An arginine in a loop is the most distinctive feature of this site. It holds a positive charge beside an exposed strand edge, while the neighbouring helices offer a greasy surface rich in methionine. A good binder has to satisfy both characters at once. The target is a transposase from Pseudomonadota, or possibly one domain of it; transposases are the enzymes that move DNA segments within genomes. The binder is a minibinder of 67 residues.

Target sequence: MPMDIDGLSFEELLELNQRVVARLKMLESMQAHLEMMRFHPGQRVSFAHQGGRLMGTVVKYNRKTVTVVTDNHQSWNVPPHLLSPVKDARPTQPQQPTSDKKQLR

Starting design: NPYELSKISRRSVEEMARKLREEGGYSPEEIEEVIEEFLANYGEDQEFSDEEILFILKQYLKQRRAQ

Backbone model:
Amino acid sequence: MPMDIDGLSFEELLELNQRVVARLKMLESMQAHLEMMRFHPGQRVSFAHQGGRLMGTVVKYNRKTVTVVTDNHQSWNVPPHLLSPVKDARPTQPQQPTSDKKQLR
Amino acid sequence: NPYELSKISRRSVEEMARKLREEGGYSPEEIEEVIEEFLANYGEDQEFSDEEILFILKQYLKQRRAQ
């Protein structure tokens, strides 16, 4: 059913926009969870970083990301669509940042 | 407000799981298992809406039945 927004007041449009944004964020979270279920805490995973791949272990789920502790002991919050399972334990060459947490997009 | 985020807790997850039990079709054992799985997997500092908690619990239930 098409929505008719042309009859709404300014305040009604603000409320509608807030609800739309909240709904979109909720749907994104739900999609991220479906993707996270491919990976379990304790599982070995990899992700691309600075032209190479980092390898690590899944620690926990967040609302839209998975926390991975890499073999060089850095903690990363990684969107699940960027993760790949690791079939063997060969490490990749990490590029160096030494920050406490990083987040990929 | 179905979109309001709140800090997850055992109580809040259990309340949402009770709603699933009231829908029927799930044993108490299945419900308890997915409560523990949720709490084991998600970070304690995360904030979720009730609808998100229900969604996640339903996905865990579906996953267990597909095994």

The arginine is Arg63 of the target. Beside it lie target residues Asn62 and Tyr61, and the helical surface includes Met26, Met30, His33, Leu34 and Met37. The starting binder meets the loop and strand mostly with its own loop around residues 41 to 48, and the helices mostly with its third helix, from residue 51 onward. Every structure and every outcome below is a computer prediction, and no experiment has tested them. Each step makes one or more swaps in the best design so far and is compared with that design.

What happens if a glutamate facing the arginine loses a little length? Binder residue Glu52, on helix 3, forms a salt bridge with target Arg63, hydrogen-bonds to Ser29 and packs against Met26. The swap is E52D.

Result: E52D ranks far lower than the starting design, which stays the best so far. The model finds no trustworthy placement for the variant, so its new contacts can't be read. Aspartate keeps the negative charge but is shorter, so a likely reason is that it can't serve Arg63 and Ser29 as well.

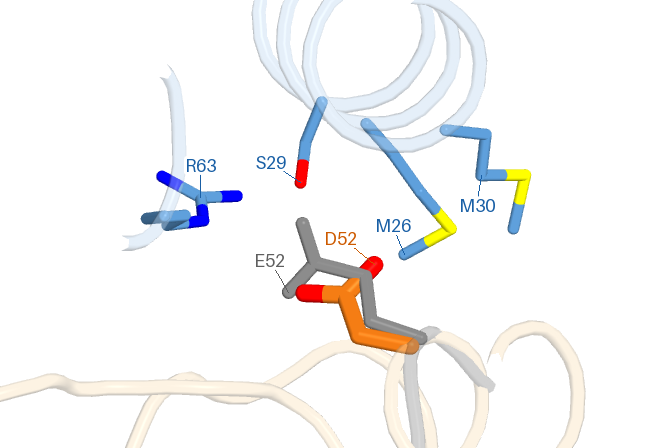
E52D on the binder, with the old side chain in gray, the new one in orange and target residues Met26, Ser29, Met30 and Arg63 in blue. Throughout, dashed lines are the polar contacts of just the one model drawn; only those that persist from model to model count as bonds in the text.

What if two other glutamates change together? Binder Glu47, in the loop, only grazes target Arg63. Glu51, on helix 3, forms a salt bridge with target Arg23 and packs on Met26 and Met30. The swaps are E47K + E51A.

Result: the pair is predicted to be strongly deleterious, and the starting design is kept. Again there is no reliable pose to inspect. Both swaps remove negative charge near target arginines, which probably hurts, but the step can't say which one matters more.

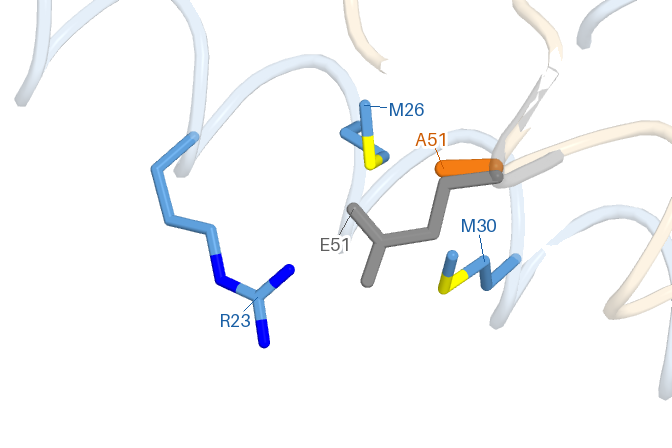
E51A on the binder, shown with target residues Arg23, Met26 and Met30.

Can the loop accept a side chain where it has none? Binder Gly43 pairs backbone to backbone with target Tyr61 along the strand edge. The swap is G43S.

Result: G43S is computed to be favorable and becomes the best design so far. The backbone pairing with Tyr61 survives. Elsewhere, binder Glu52 now packs on Ser29, while binder Gln46 loses its hydrogen bond to Asn62. Serine is small and polar, which may suit this strand edge, but the contacts alone don't settle why it helps.

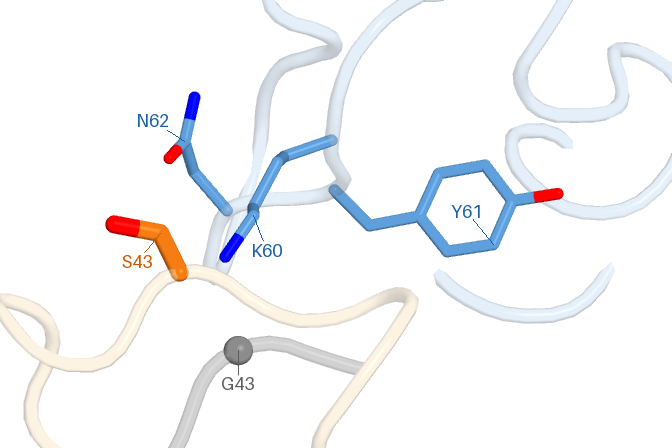
G43S on the binder, beside target residues Lys60, Tyr61 and Asn62.

Does shortening Glu52 look any different when a loop tyrosine changes too? Binder Tyr42 hydrogen-bonds to target His33 and packs on His33 and Tyr61. Glu52 still bridges to Arg63, and now hydrogen-bonds to both Ser29 and His33. The swaps are Y42L + E52D.

Result: this version scores far below the best design so far, which is unchanged. No dependable pose emerges. Leucine can't form the side-chain hydrogen bond that tyrosine made, but E52D was already badly unfavorable alone, so the step says little about position 42 itself.

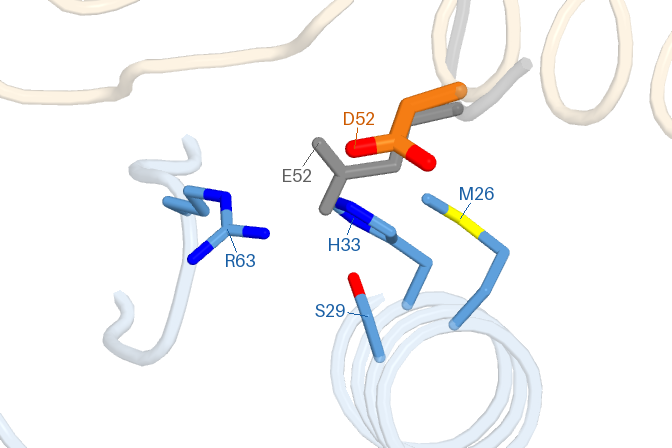
E52D on the binder, this time with target residues Met26, Ser29, His33 and Arg63.

What if Tyr42 becomes a charged residue while a helix 3 aromatic shrinks? Binder Phe55 packs on target Met30 and Leu34. The swaps are Y42K + F55V.

Result: a large loss is predicted, and the G43S design remains the best so far. The variant's pose is too uncertain to read. Lysine gives up the aromatic ring near His33 and Tyr61, and valine offers less greasy surface to Met30 and Leu34. Either could plausibly be costly, and the blame can't be divided.

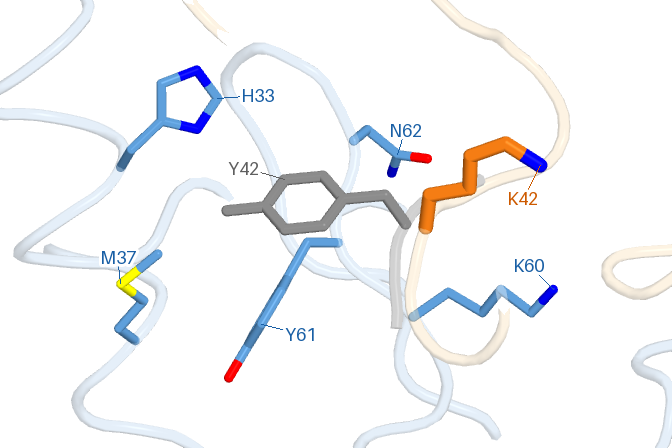
Y42K on the binder, near target residues His33, Met37, Lys60, Tyr61 and Asn62.

How much side chain does the middle of helix 3 need? Binder Ile56 packs on target His33 and Met37, while Gln63, farther along the helix, makes only slight contact with Met37. The swaps are I56A + Q63T.

Result: the pair ranks lower, so neither swap is carried forward. Ala56 keeps just a trace of contact with His33, and Thr63 has no steady contact. Binder Phe55 now packs on His33 and Ser43 hydrogen-bonds to Asn62, without rescuing the score. The smaller greasy side chain at 56 is a reasonable suspect, though the swaps were made together.

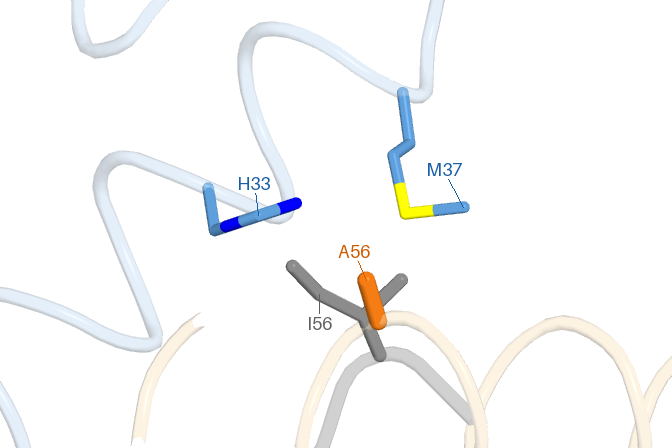
I56A on the binder, with target residues His33 and Met37.

Could the loop use a more polar aromatic? Binder Phe48 packs on target His33 and Arg63, and nearby Glu44 has no steady contact with the target. The swaps are E44D + F48Y.

Result: together they are predicted to be beneficial, and this becomes the best design so far. Tyr48 still packs on Arg63 but no longer on His33, and Asp44 remains free of the target. Tyrosine keeps the aromatic ring and adds a polar group, which may suit this charged neighbourhood. The contribution of E44D is unknown.

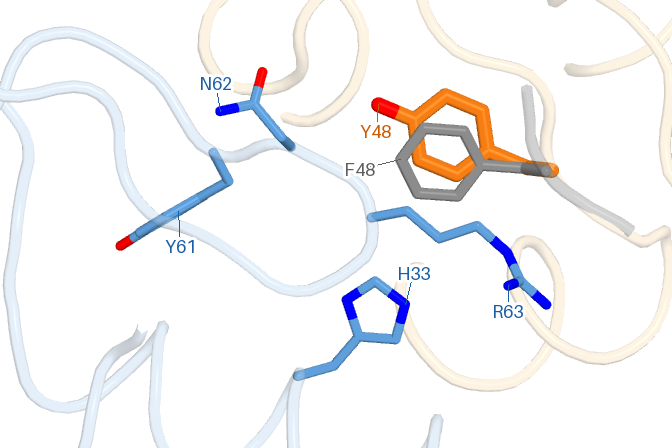
F48Y on the binder, by target residues His33, Tyr61, Asn62 and Arg63.

Does a residue away from the interface matter? Binder Lys7, in the loop near the start of the chain, has no steady target contact. The swap is K7P.

Result: K7P is predicted to be neutral, and the best design so far stays in place. Proline has no steady contact either, which fits the lack of a clear effect.

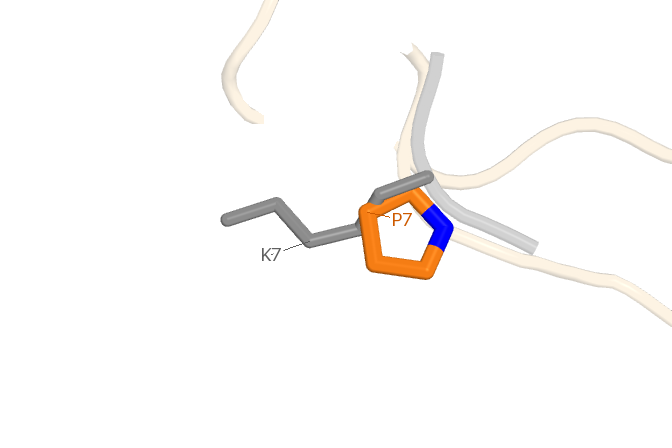
K7P on the binder, at a position with no target residue close enough to be drawn.

Can an aromatic replace the asparagine at the strand edge? Binder Asn41, on helix 2, packs on target Pro41 and Tyr61 and pairs backbone to backbone with Tyr61. Ser49, in the loop, only brushes Met26. The swaps are N41Y + S49T.

Result: the double swap scores about level with the best design so far, which is retained. Tyr41 keeps the packing and the backbone pairing, while Thr49 makes slight contact with Arg63 instead of Met26. Contacts shift elsewhere: binder Leu5 stops packing on Arg63, for instance, and Gln46 starts to. Keeping the contacts at 41 probably helps explain the even outcome.

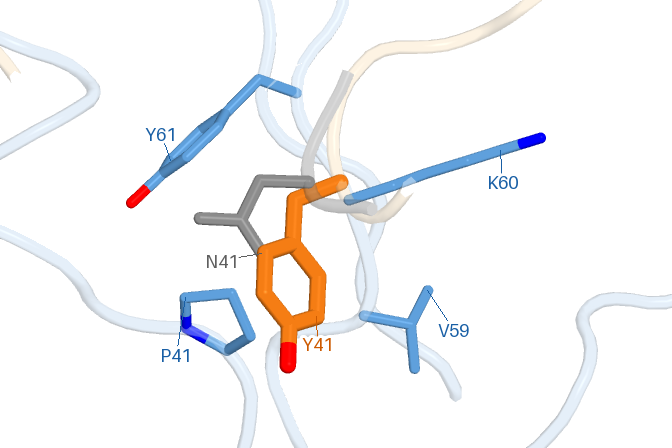
N41Y on the binder, facing target residues Pro41, Val59, Lys60 and Tyr61.

What about a different aromatic at 41, with a positive charge near the arginine? Binder Leu5, in the loop near the start of the chain, packs on target Arg63. The swaps are L5K + N41F.

Result: this combination is computed to be unfavorable, and the best design so far does not change. Lys5 still packs on Arg63 but sets like charge beside like charge, a probable penalty. Phe41 keeps its backbone pairing with Tyr61 and its packing on Pro41, but not its packing on Tyr61. The two effects can't be separated.

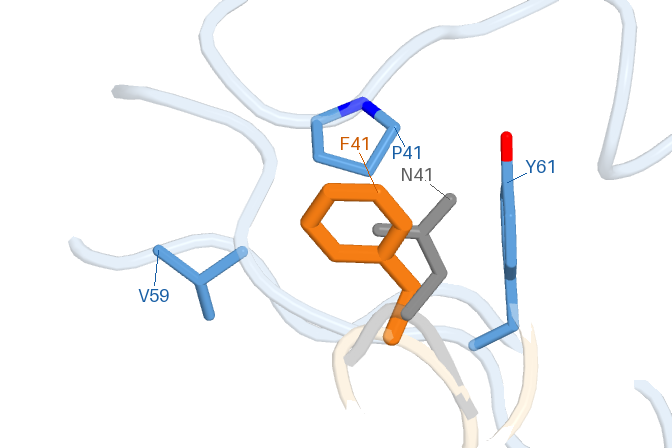
N41F on the binder, alongside target residues Pro41, Val59 and Tyr61.

Does a neutral polar residue do better at position 5? Leu5 is tested again, along with Gln63 at the end of the helix 3 contact surface, where it lightly touches target Met37. The swaps are L5Q + Q63I.

Result: the pair ranks below the best design so far, and both swaps are dropped. Gln5 loses the packing on Arg63, and Ile63 has no steady contact. New hydrogen bonds from Ser43 to Asn62 and to the backbone of Tyr61 don't make up the difference. Losing leucine's greasy surface at 5 may contribute, but Q63I could too.

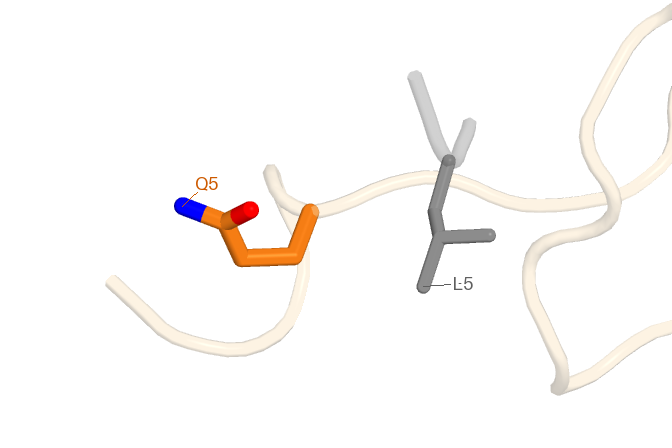
L5Q on the binder, in a view where no target residue is close enough to be drawn.

Can the loop glutamine be trimmed while helix 3 gains a ring? Binder Gln46 packs on target Asn62, and Gln59 packs on Leu34 and Met37. The swaps are Q46S + Q59Y.

Result: the outcome is predicted to be deleterious, so the earlier design holds. Ser46 barely reaches Asn62 and Arg63, while Tyr59 packs on the same residues as before. The shorter side chain at 46 is the more visible loss, although the pairing of swaps leaves room for doubt.

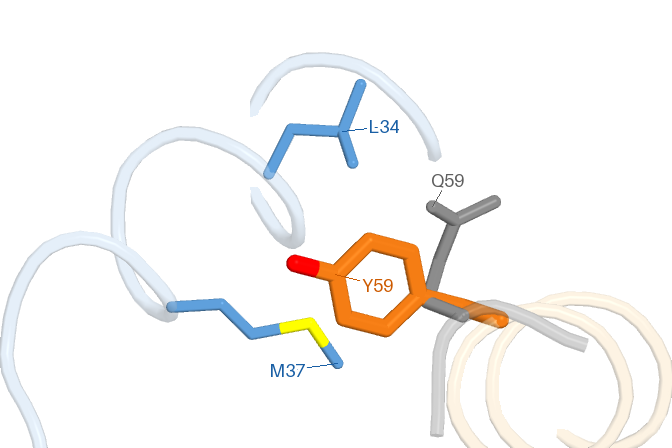
Q59Y on the binder, against target residues Leu34 and Met37.

What if position 59 becomes acidic and its neighbour less polar? Binder Gln59 packs on target Leu34 and Met37, and Tyr60 packs on Met37. The swaps are Q59E + Y60F.

Result: the pair scores above the previous version and becomes the best design so far. Both residues keep their packing partners, and the backbone of binder Ala40 gains a hydrogen bond to target Lys60. Phenylalanine is less polar than tyrosine, which may suit Met37, but the contacts don't show which swap brings the gain.

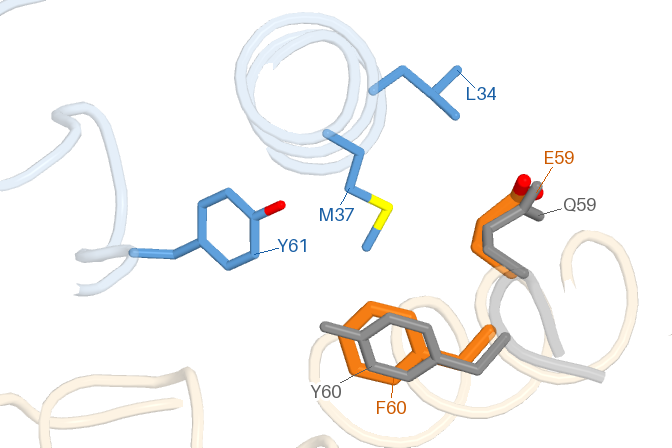
Q59E + Y60F on the binder, close to target residues Leu34, Met37 and Tyr61.

Would a positive charge at 46 work? Binder Gln46 now hydrogen-bonds to target Asn62 and to the backbone of Arg63. Leu39, on helix 2, just touches Lys60. The swaps are L39A + Q46R.

Result: a large drop is predicted, and the best design so far stands. Arg46 packs on Arg63, bringing two positive charges together, and the hydrogen bonds of Gln46 are gone. Ala39 loses its slight contact, and Ala40 loses its hydrogen bond to Lys60. Charge repulsion is a likely factor, but L39A may share the blame.

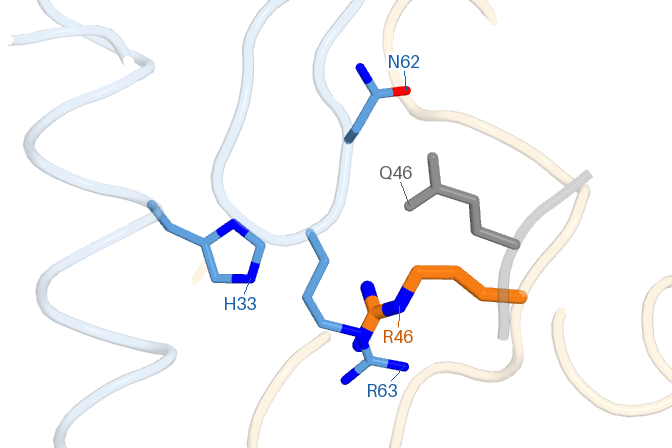
Q46R on the binder, with target residues His33, Asn62 and Arg63.

Is a small polar residue enough at 46? Here the position is changed alone, with the swap Q46T.

Result: Q46T is computed to be unfavorable and is not adopted. Thr46 still packs on target Asn62 but loses the hydrogen bonds to Asn62 and to the Arg63 backbone. Binder Glu52 also loses its hydrogen bonds to Ser29 and His33. Threonine is shorter than glutamine and lacks its amide, which probably explains part of the loss.

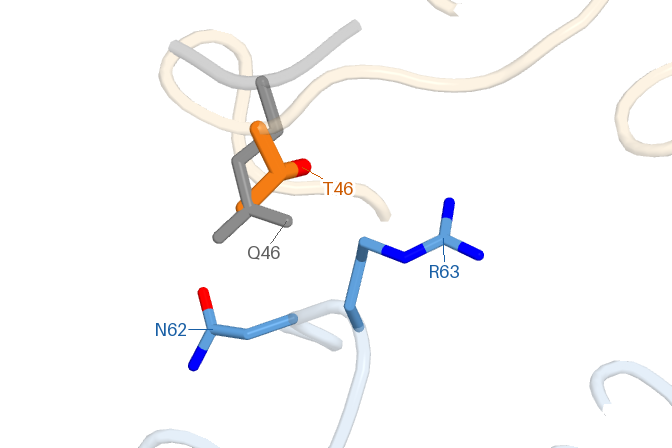
Q46T on the binder, next to target residues Asn62 and Arg63.

What if the loop loses its aromatic while position 59 turns greasy? Binder Tyr48 packs on target Arg63, and Glu59 packs on Leu34 and Met37. The swaps are Y48S + E59L.

Result: the double swap ranks far lower, and the best design so far is kept. Ser48 has no steady target contact. Leu59 keeps its partners and adds His33, yet this extra packing doesn't save the variant. Losing the aromatic ring beside Arg63 is a plausible cause, though the swaps aren't separated.

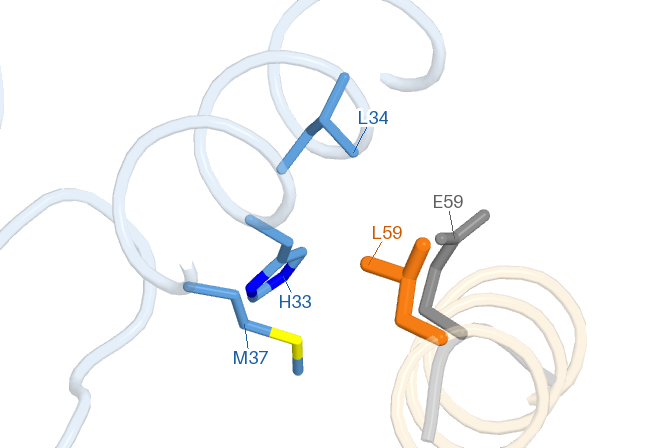
E59L on the binder, around target residues His33, Leu34 and Met37.

The overall best is therefore the design carrying G43S + E44D + F48Y + Q59E + Y60F, which is predicted to rank far above the starting design.

Final design: NPYELSKISRRSVEEMARKLREEGGYSPEEIEEVIEEFLANYSDDQEYSDEEILFILKEFLKQRRAQ

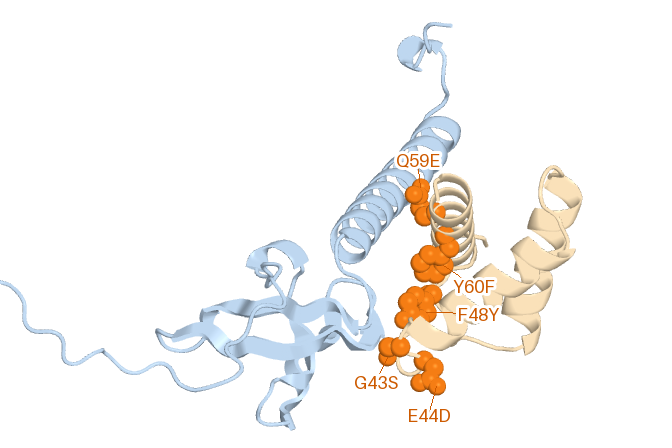
The whole final complex, with the target in pale blue, the binder in pale orange and the side chains that differ from the start as orange spheres.

What does this target want from a binder? Around Arg63, the predictions favor negative charge with the right reach, and full-length glutamate at 52 is the clearest case, since aspartate fails there even alone. They also favor glutamine at 46: threonine alone is worse, and serine and arginine both appear in losing pairs. At 43, serine is favored over glycine, with the backbone pairing to Tyr61 preserved.

Other lessons are more tentative because swaps came together. An aromatic at 48 looks useful beside Arg63, with tyrosine part of a winning pair. Leucine seems preferable at 5. On helix 3, the methionine-rich surface appears to want substantial greasy side chains at 55, 56 and 60, while glutamate is the best-supported choice at 59. Position 41 may tolerate tyrosine if the strand-edge pairing stays intact. What the predictions advise against is added positive charge near Arg63, shortened side chains at 46 and 52, and the assumption that more packing always means a better design.